The target was a CBM-cenC domain-containing protein from Verrucomicrobiota.

Target sequence: MRKLTLLFLLCPGMLFAQAAQVDLKNGTLQLGLDGLPIDWKAFPPPNGSGTIFEAAPAGGIVIIDADKANGVGAGQWVSVNPGYKYRAILETKDGTGGVFFSMTFTTKIPPKAGQMRQCQVGEARKWVEAGETGVLEGIAPLEATKAWIWIYSPTAARTDAHVVIKSVKVEDLGAVPAEQVPAAVAAPEKK

Starting minibinder sequence: MEGYTEEEIEEGRIIADEYLKYLKEEGLDSPAEVAFDAIKYLFILKEYGVSDHMLNLAYILFFFN

Predicted starting complex, target first:
């Protein structure tokens, strides 16, 4: 780590000490009049039968895993720059169980039938236990133009599963050296 | 399939088969992880211009075929 710092004194500006926020909106999942997080896309889509999100009495937003067939999720697109490193942070307060949390980089190149999967060009993901803070980091590959930020409470084995979400943030950690930038994948590859 | 043409069913099947191949390659076998990733994938497909009509078909083919 120390050895590379001297080679890059020609680089203008600051090191990664000054993280900037990405264009993620409504990071506290504040609910609108329809009971859904403003600027987030919800799953399942609203059908007029009930609310899948509630304000918690002590603050935060409860994602309600009411033992539904497909679970409950919320997601948002954010703009990214290829070759930049990003950090997504999910802060939860209380609850039971947890949520899946991911940041998925995508490209602008439209796929064709039989190649649709190739628009996804990178991903960080993890399970976040209720009450924990989840942190994802990833470098946007070449050709990446946006990332899908996704929080999903799966259909639980327990009927009392719920997670209280305090906040979501996405930070721009700046450009990384070119040798660290993943290539955009032209076809799926085995991990 | 009610409400779909043969061409739409074939295109929907190609989408579903492509995704099932991905699941196999990634080794995702937990029903919860599959649901998490499949629903994410539907949002990605929508962003890249797949219609709601075809997304409904892909959803059916992912989960109920």
């Amino acid at each position: 780590m120390r050895k590379l710092t001297l080679l890059f004194l020609l680089c203008p500006g600051m090191l990664f000490a000054q993280a900037a926020q990405v264009d993620l909106k409504n990071g506290t999942l504040q609910l609108g009049l329809d009971g859904l997080p403003i600027d987030w896309k919800a799953f399942p889509p609203p059908n007029g039968s009930g609310t899948i999100f509630e304000a918690a009495p002590a603050g935060g937003i409860v994602i309600i895993d009411a033992d539904k067939a497909n679970g409950v999720g919320a997601g948002q697109w954010v703009s990214v720059n290829p070759g930049y490193k990003y950090r997504a942070i999910l802060e939860t307060k209380d609850g039971t169980g947890g949520v899946f949390f991911s940041m998925t980089f995508t490209t602008k190149i439209p796929p064709k039938a039989g190649q649709m999967r190739q628009c996804q060009v990178g991903e960080a993901r993890k399970w976040v236990e209720a009450g924990e803070t989840g942190v994802l980091e990833g470098i946007a590959p070449l050709e990446a133009t946006k990332a899908w930020i996704w929080i999903y409470s799966p259909t639980a084995a327990r009927t009392d599963a719920h997670v209280v979400i305090k906040s979501v943030k996405v930070e721009d950690l700046g450009a990384v050296p070119a040798e660290q930038v993943p290539a955009a994948v032209a076809a799926p590859e085995k991990k | 399939m009610e409400g779909y043409t043969e061409e739409e069913i074939e295109e929907g099947r190609i989408i579903a088969d492509e995704y099932l191949k991905y699941l196999k390659e990634e080794g995702l076998d937990s029903p919860a992880e599959v649901a998490f990733d499949a629903i994410k994938y539907l949002f990605i497909l929508k962003e890249y211009g797949v219609s709601d009509h075809m997304l409904n078909l892909a959803y059916i083919l992912f989960f109920f075929n």

Nothing was measured at the bench; all structures and effects on binding were predicted by a model.

As a result of the binder mutations Glu26Gln, Glu33Trp, Phe36Leu and Tyr59Phe, predicted affinity fell sharply. The mutant could not be placed reliably on the target. In the starting design, Phe36 lay against target Phe100, Trp150 and Tyr152, and Tyr59 hydrogen-bonded to target Asn70. Leucine offers less surface and phenylalanine lacks the hydroxyl, so either change may have contributed.

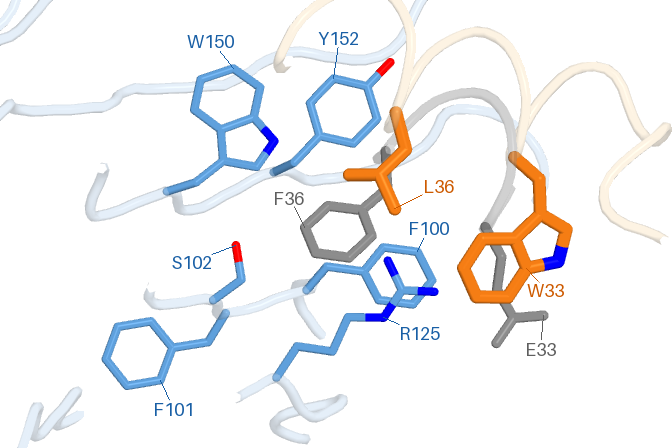
Phe36Leu and Glu33Trp near target Phe100, Arg125 and Trp150, with old side chains gray, new ones orange and target residues blue. Each close-up shows one of several predicted models, with close polar atoms joined by dashes; the text counts only contacts that most of the models share.

With Tyr22His, Asp37Asn, Tyr41Ile and Ile44Met, modelled binding deteriorated greatly relative to the parent sequence, still the starting design. Neutral Asn37 gave up the salt bridge to target Arg125, and Ile41 traded a hydrogen bond to the target's Arg117 backbone for packing against its Met116. Met44 reached additional target residues, Cys119 and Gln120, but this apparently could not compensate.

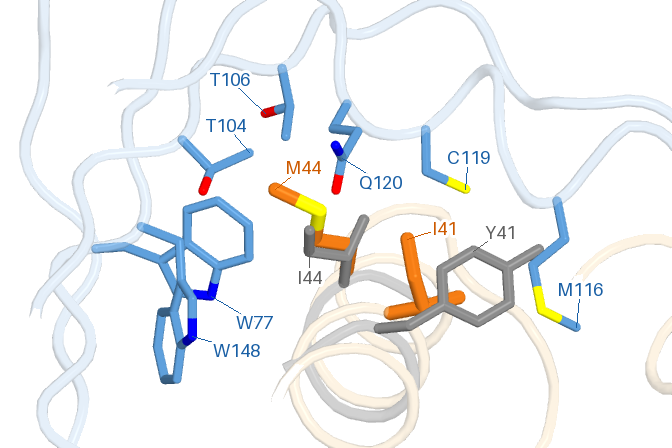
Ile44Met and Tyr41Ile with target Trp77, Met116, Cys119 and Gln120.

What Leu28Arg and Asn56Lys did to predicted binding was strengthen it greatly. In a binder loop, Leu28 had only grazed target Arg125. The longer, charged Arg28 formed a salt bridge with target Glu123 and lay against Arg125 despite their like charges. Binder Tyr19 also gained a hydrogen bond to target Gln120. Position 56 made no lasting contact, so arginine seemed the likelier cause, although it was not tested alone. This mutant became the parent sequence.

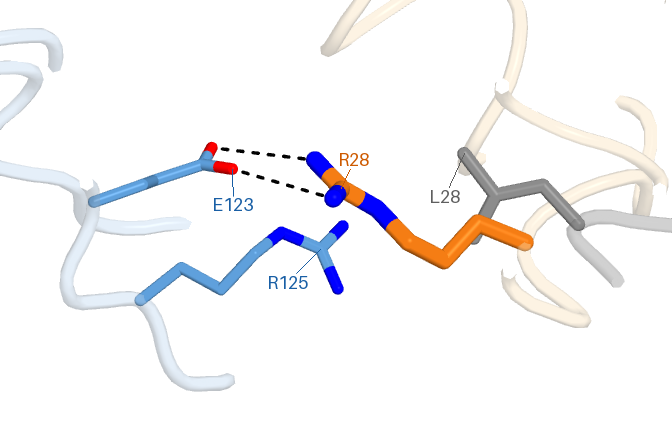
Leu28Arg beside target Glu123 and Arg125.

Glu11Gly and Phe36Leu, compared with the new parent sequence, were predicted to reduce affinity severely. Leu36 still met the target's aromatic residues but lost contact with its Ser102 and the backbone hydrogen bond to its Trp150. Glycine, a poor helix former, may also have loosened the first helix, where binder Glu18 let go of target Arg117.

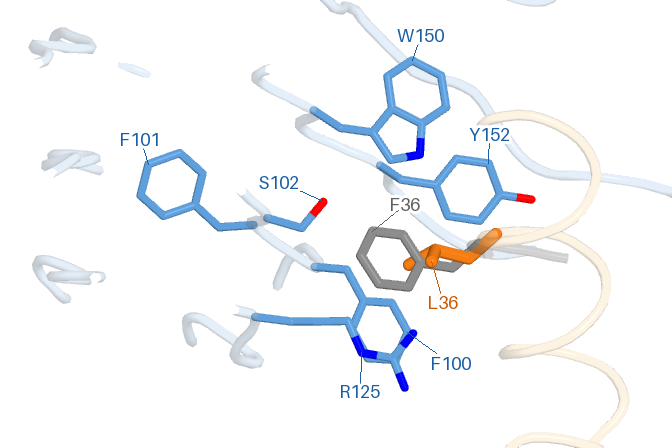
Phe36Leu among target Phe100, Ser102, Trp150 and Tyr152.

Following Glu11Asp, Ala32Asn, Glu33Arg and Phe43Trp, computed affinity decreased. Arg33 replaced a salt bridge to target Arg125 with a like-charge encounter, and binder Asp37 lost its bridge to the same arginine. The bulkier Trp43 kept target Lys41, Trp148 and Trp150 as neighbors but no longer touched the target's own Phe43. Both charge and fit may have suffered.

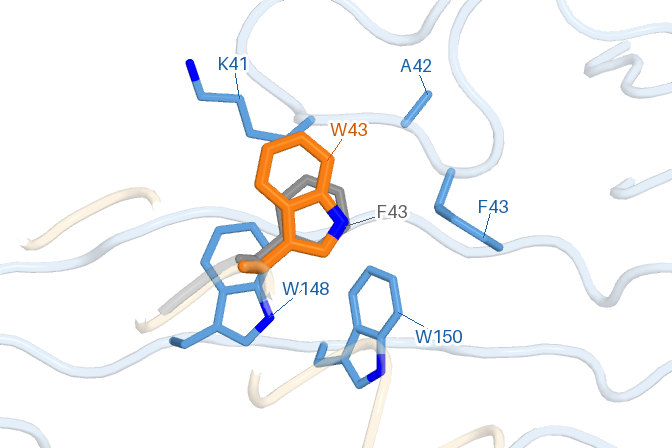
Phe43Trp with target Lys41, Phe43, Trp148 and Trp150.

For Ile15Met, Glu33Leu, Phe43Leu and Tyr48Phe, predicted binding was far weaker than for the parent sequence. No dependable bound arrangement emerged. The mutations removed the charge that paired with target Arg125, the ring that rested on target Trp148 and Trp150, and the hydroxyl that bonded to target Thr106. Their separate costs could not be resolved.

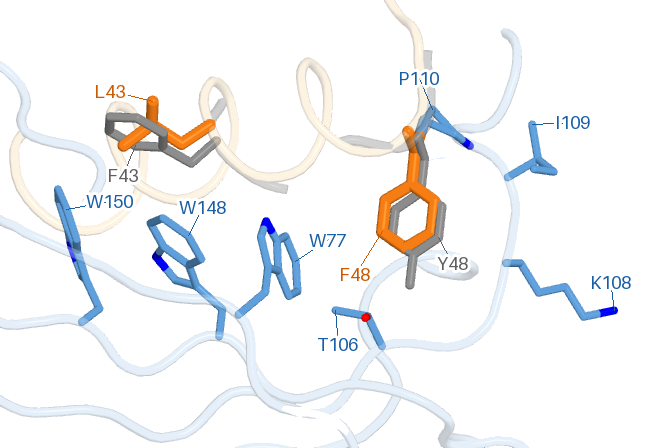
Tyr48Phe and Phe43Leu near target Thr106, Trp148 and Trp150.

The effect of Glu25Lys, Val34Ile, Ala35Ser and Ala58Leu was to strengthen modelled binding. Only position 35, in the second helix, was in steady contact with the target. Serine retained alanine's packing against target Tyr152 and added a hydrogen bond to it, with little extra bulk. Binder Lys40 also gained a hydrogen bond to target Thr104. Serine offered the most direct explanation, though the other mutations may have helped indirectly. All four were carried into the parent sequence.

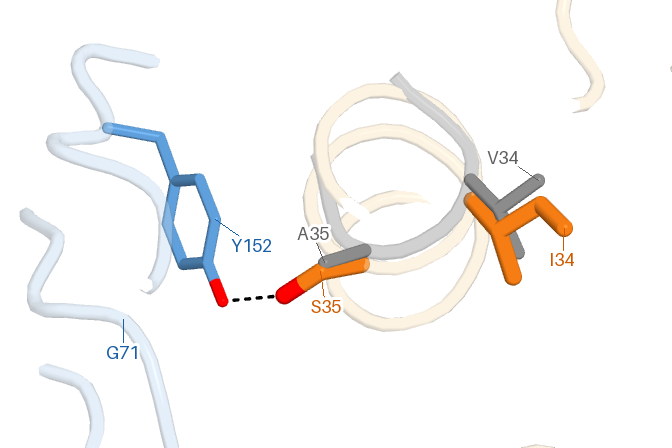
Ala35Ser and Val34Ile with target Gly71 and Tyr152.

Tyr22Phe, Glu33Leu, Lys40Glu and Phe43Tyr were predicted to lower affinity relative to this updated parent sequence. Glu40 hydrogen-bonded to target Ser102 and Thr104, but faced target Glu123 with a like charge where lysine had formed a salt bridge. Leu33 could not pair with target Arg125. Tyr43 kept its packing and bonded to the backbone of target Ala42, yet the lost charge pairs seemed to matter more.

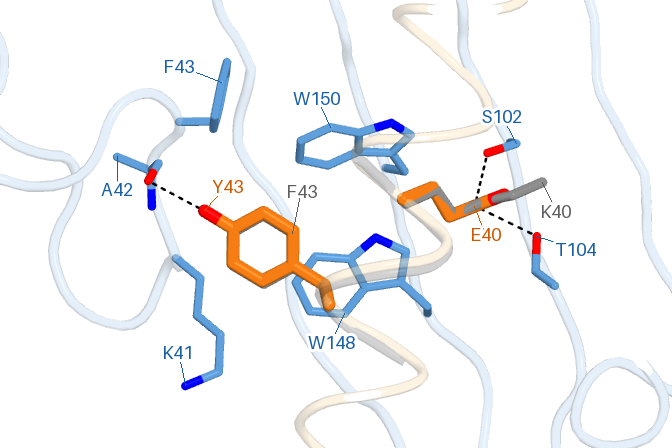
Lys40Glu and Phe43Tyr with target Ala42, Ser102, Thr104 and Trp150.

As a result of Tyr22Ile, Phe43Met, Leu45Lys and Tyr48His, expected affinity dropped steeply. The model settled on no convincing complex. Leu45 had packed against target Ile109 and Met116, greasy partners ill suited to a charged lysine. The other mutations removed or shrank rings that had rested on target Arg117, Trp148 and the stretch from Thr106 to Ile109.

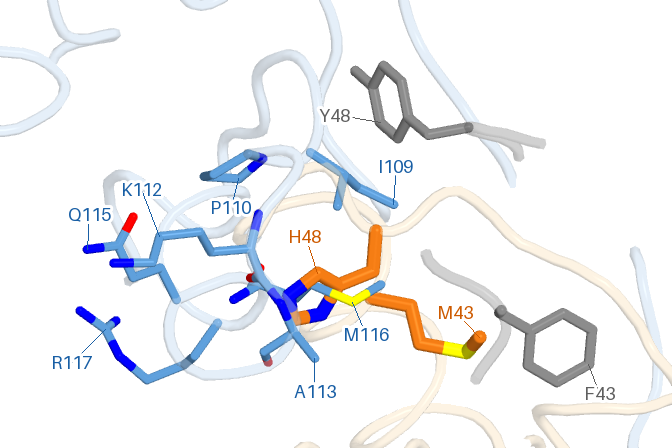
Phe43Met and Tyr48His, overlaid on the parent's pose, with target Ile109, Met116 and Arg117.

With Tyr41Trp and Tyr59Asn, computed binding fell far below that of the parent sequence. Tyr41 had packed against target Met116 and Arg117 and hydrogen-bonded to the latter's backbone, whereas tryptophan merely brushed target Gln120. In the third helix, the short Asn59 reached neither target Phe43 nor Asn70. Each tyrosine had supplied both a packing surface and a hydrogen bond, and neither replacement reproduced them.

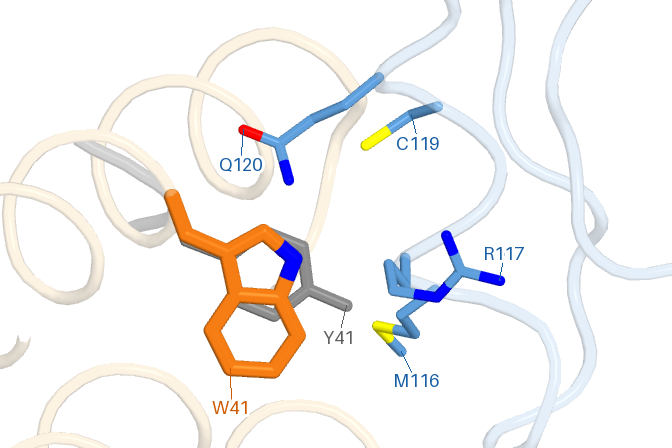
Tyr41Trp near target Met116, Arg117 and Gln120.

What Ile39Glu, Lys40Asp, Phe43Met and Glu47Asp did to predicted binding was weaken it drastically. The binder's position became uncertain. Ile39 had lain against target Phe43, Trp150 and Tyr152, where burying a carboxylate would probably be costly. Asp40 reversed the charge that had paired with target Glu123, and Asp47 shortened the side chain that had reached target Lys146.

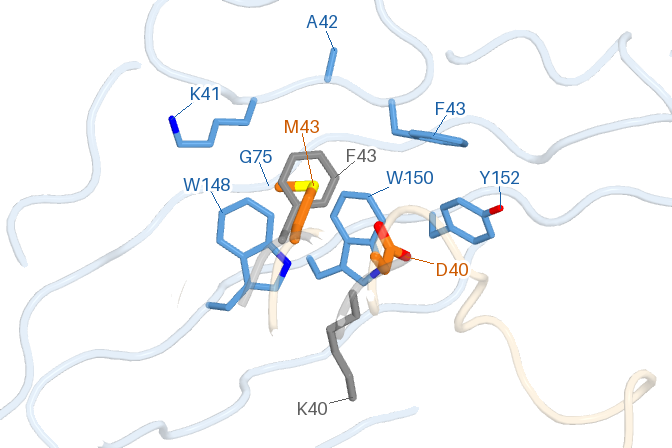
Lys40Asp and Phe43Met, overlaid on the parent's pose, with target Phe43, Trp148 and Trp150.

Glu11Gln, Glu18Met, Arg28Leu and Leu45Tyr, compared with the parent sequence, were predicted to cut affinity heavily. Restoring Leu28 removed the salt bridge to target Glu123, consistent with the earlier gain from the mutant carrying arginine. Met18 lost glutamate's hydrogen bond to the target's Arg117 backbone and lay instead by its Ala187 and Pro188. The larger Tyr45 no longer packed against target Ile109 and Met116.

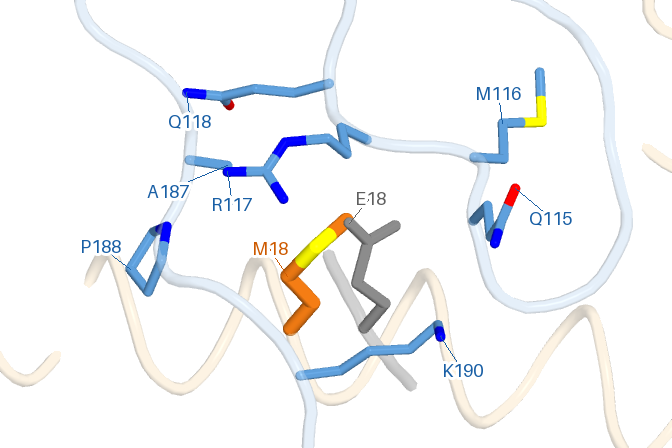
Glu18Met with target Gln115, Arg117, Ala187 and Pro188.

After Lys40Leu and Phe43Arg, modelled affinity declined sharply. No trustworthy placement was found. Leucine could supply neither lysine's salt bridge to target Glu123 nor its hydrogen bond to target Thr104. Arginine brought a positive charge to a largely aromatic site bordered by target Lys41, which may have been equally unwelcome.

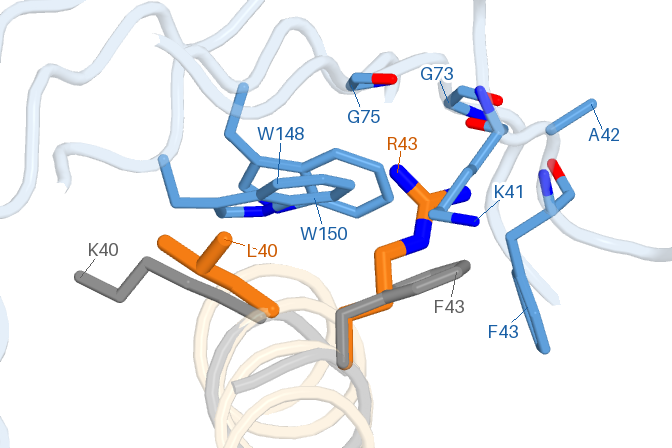
Phe43Arg and Lys40Leu, overlaid on the parent's pose, with target Lys41, Trp148 and Trp150.

For Glu33Arg and Ile44Thr, predicted binding deteriorated greatly against the parent sequence. The bound geometry was again unresolved. Ile44 had nestled among target Trp77, Thr104, Thr106, Gln120 and Trp148, a space that the smaller, polar threonine would fill less well. Arg33 removed a negative partner for target Arg125, though an earlier mutant had remained docked with that mutation.

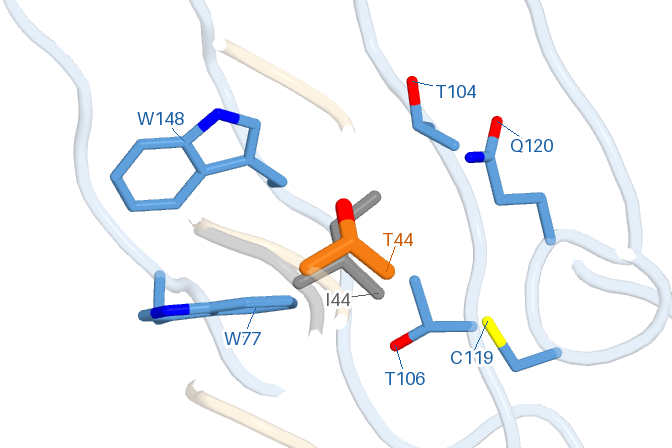
Ile44Thr, overlaid on the parent's pose, with target Trp77, Thr104 and Trp148.

The computed effect of Phe36Tyr and Phe43Leu was to weaken binding substantially. Tyr36 kept its packing and hydrogen-bonded to target Ser102 and Glu123, but the backbone bond to target Trp150 disappeared. Leu43 retained the target's two tryptophans while losing its Lys41 and Phe43. The new polar contacts apparently did not repay the poorer fit.

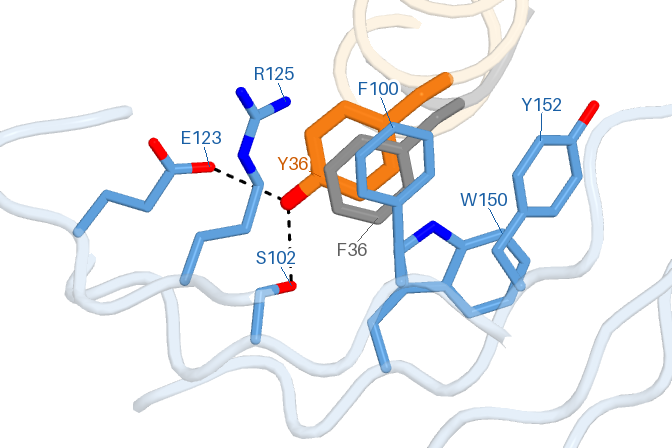
Phe36Tyr with target Ser102, Glu123 and Trp150.

Glu33Asp and Glu47Lys were predicted to leave affinity far below that of the parent sequence. The model could not dock this mutant with any certainty. Glu47 had hydrogen-bonded to target Trp77 and formed a salt bridge with target Lys146. Lysine would turn that attraction into repulsion, probably a harsher change than shortening the acid at position 33.

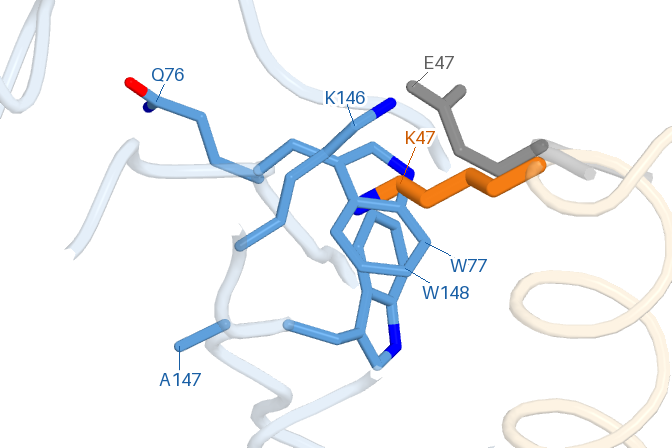
Glu47Lys, overlaid on the parent's pose, near target Trp77 and Lys146.

As a result of Glu33Asp and Ile44Thr, predicted affinity decreased. Asp33 kept the salt bridge to target Arg125 but lost contact with target Phe100. Thr44 hydrogen-bonded to target Gln120 while giving up packing against its Thr104 and Trp148. The loss was milder than when Ile44Thr accompanied Glu33Arg, suggesting that acid suited position 33 better than base. It was also milder than when Glu33Asp accompanied Glu47Lys, pointing to the cost of that charge reversal.

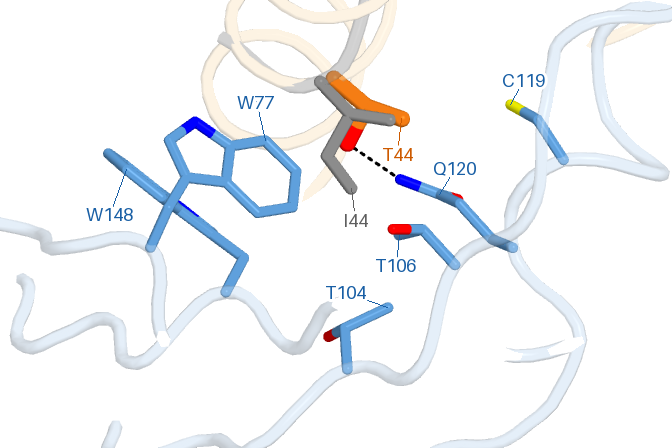
Ile44Thr with target Trp77, Thr104, Gln120 and Trp148.

The best design overall carried Glu25Lys, Leu28Arg, Val34Ile, Ala35Ser, Asn56Lys and Ala58Leu. It was predicted to bind far better than the starting design, through a confidently modelled interface.

Final sequence: MEGYTEEEIEEGRIIADEYLKYLKKEGRDSPAEISFDAIKYLFILKEYGVSDHMLKLLYILFFFN

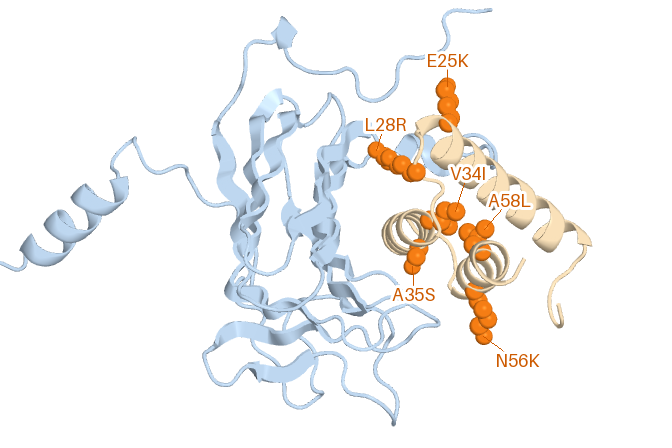
The final complex, with the target pale blue, the binder pale orange and side chains that differ from the start as orange spheres.

Because mutations always came in groups, preferences at single positions remained inferences. The predictions favored a second helix laying hydrophobic side chains across the target's aromatic strands: phenylalanine at binder positions 36 and 43 and isoleucine at 39 and 44, against target Trp77, Phe100, Trp148, Trp150 and Tyr152. A small hydroxyl at 35 suited target Tyr152.

Around this core, they favored complementary charges: binder Arg28 and Lys40 for target Glu123, Glu33 and Asp37 for target Arg125, and Glu47 for target Lys146. Binder Glu18 and Tyr41 held the backbone of target Arg117, Leu45 covered target Ile109 and Met116, and Tyr48 and Tyr59 combined packing with hydrogen bonds to target Thr106 and Asn70, respectively. The predictions disfavored reversing or neutralizing the paired charges, introducing charge at the hydrophobic positions, and resizing the core side chains, even where the replacement gained a hydrogen bond.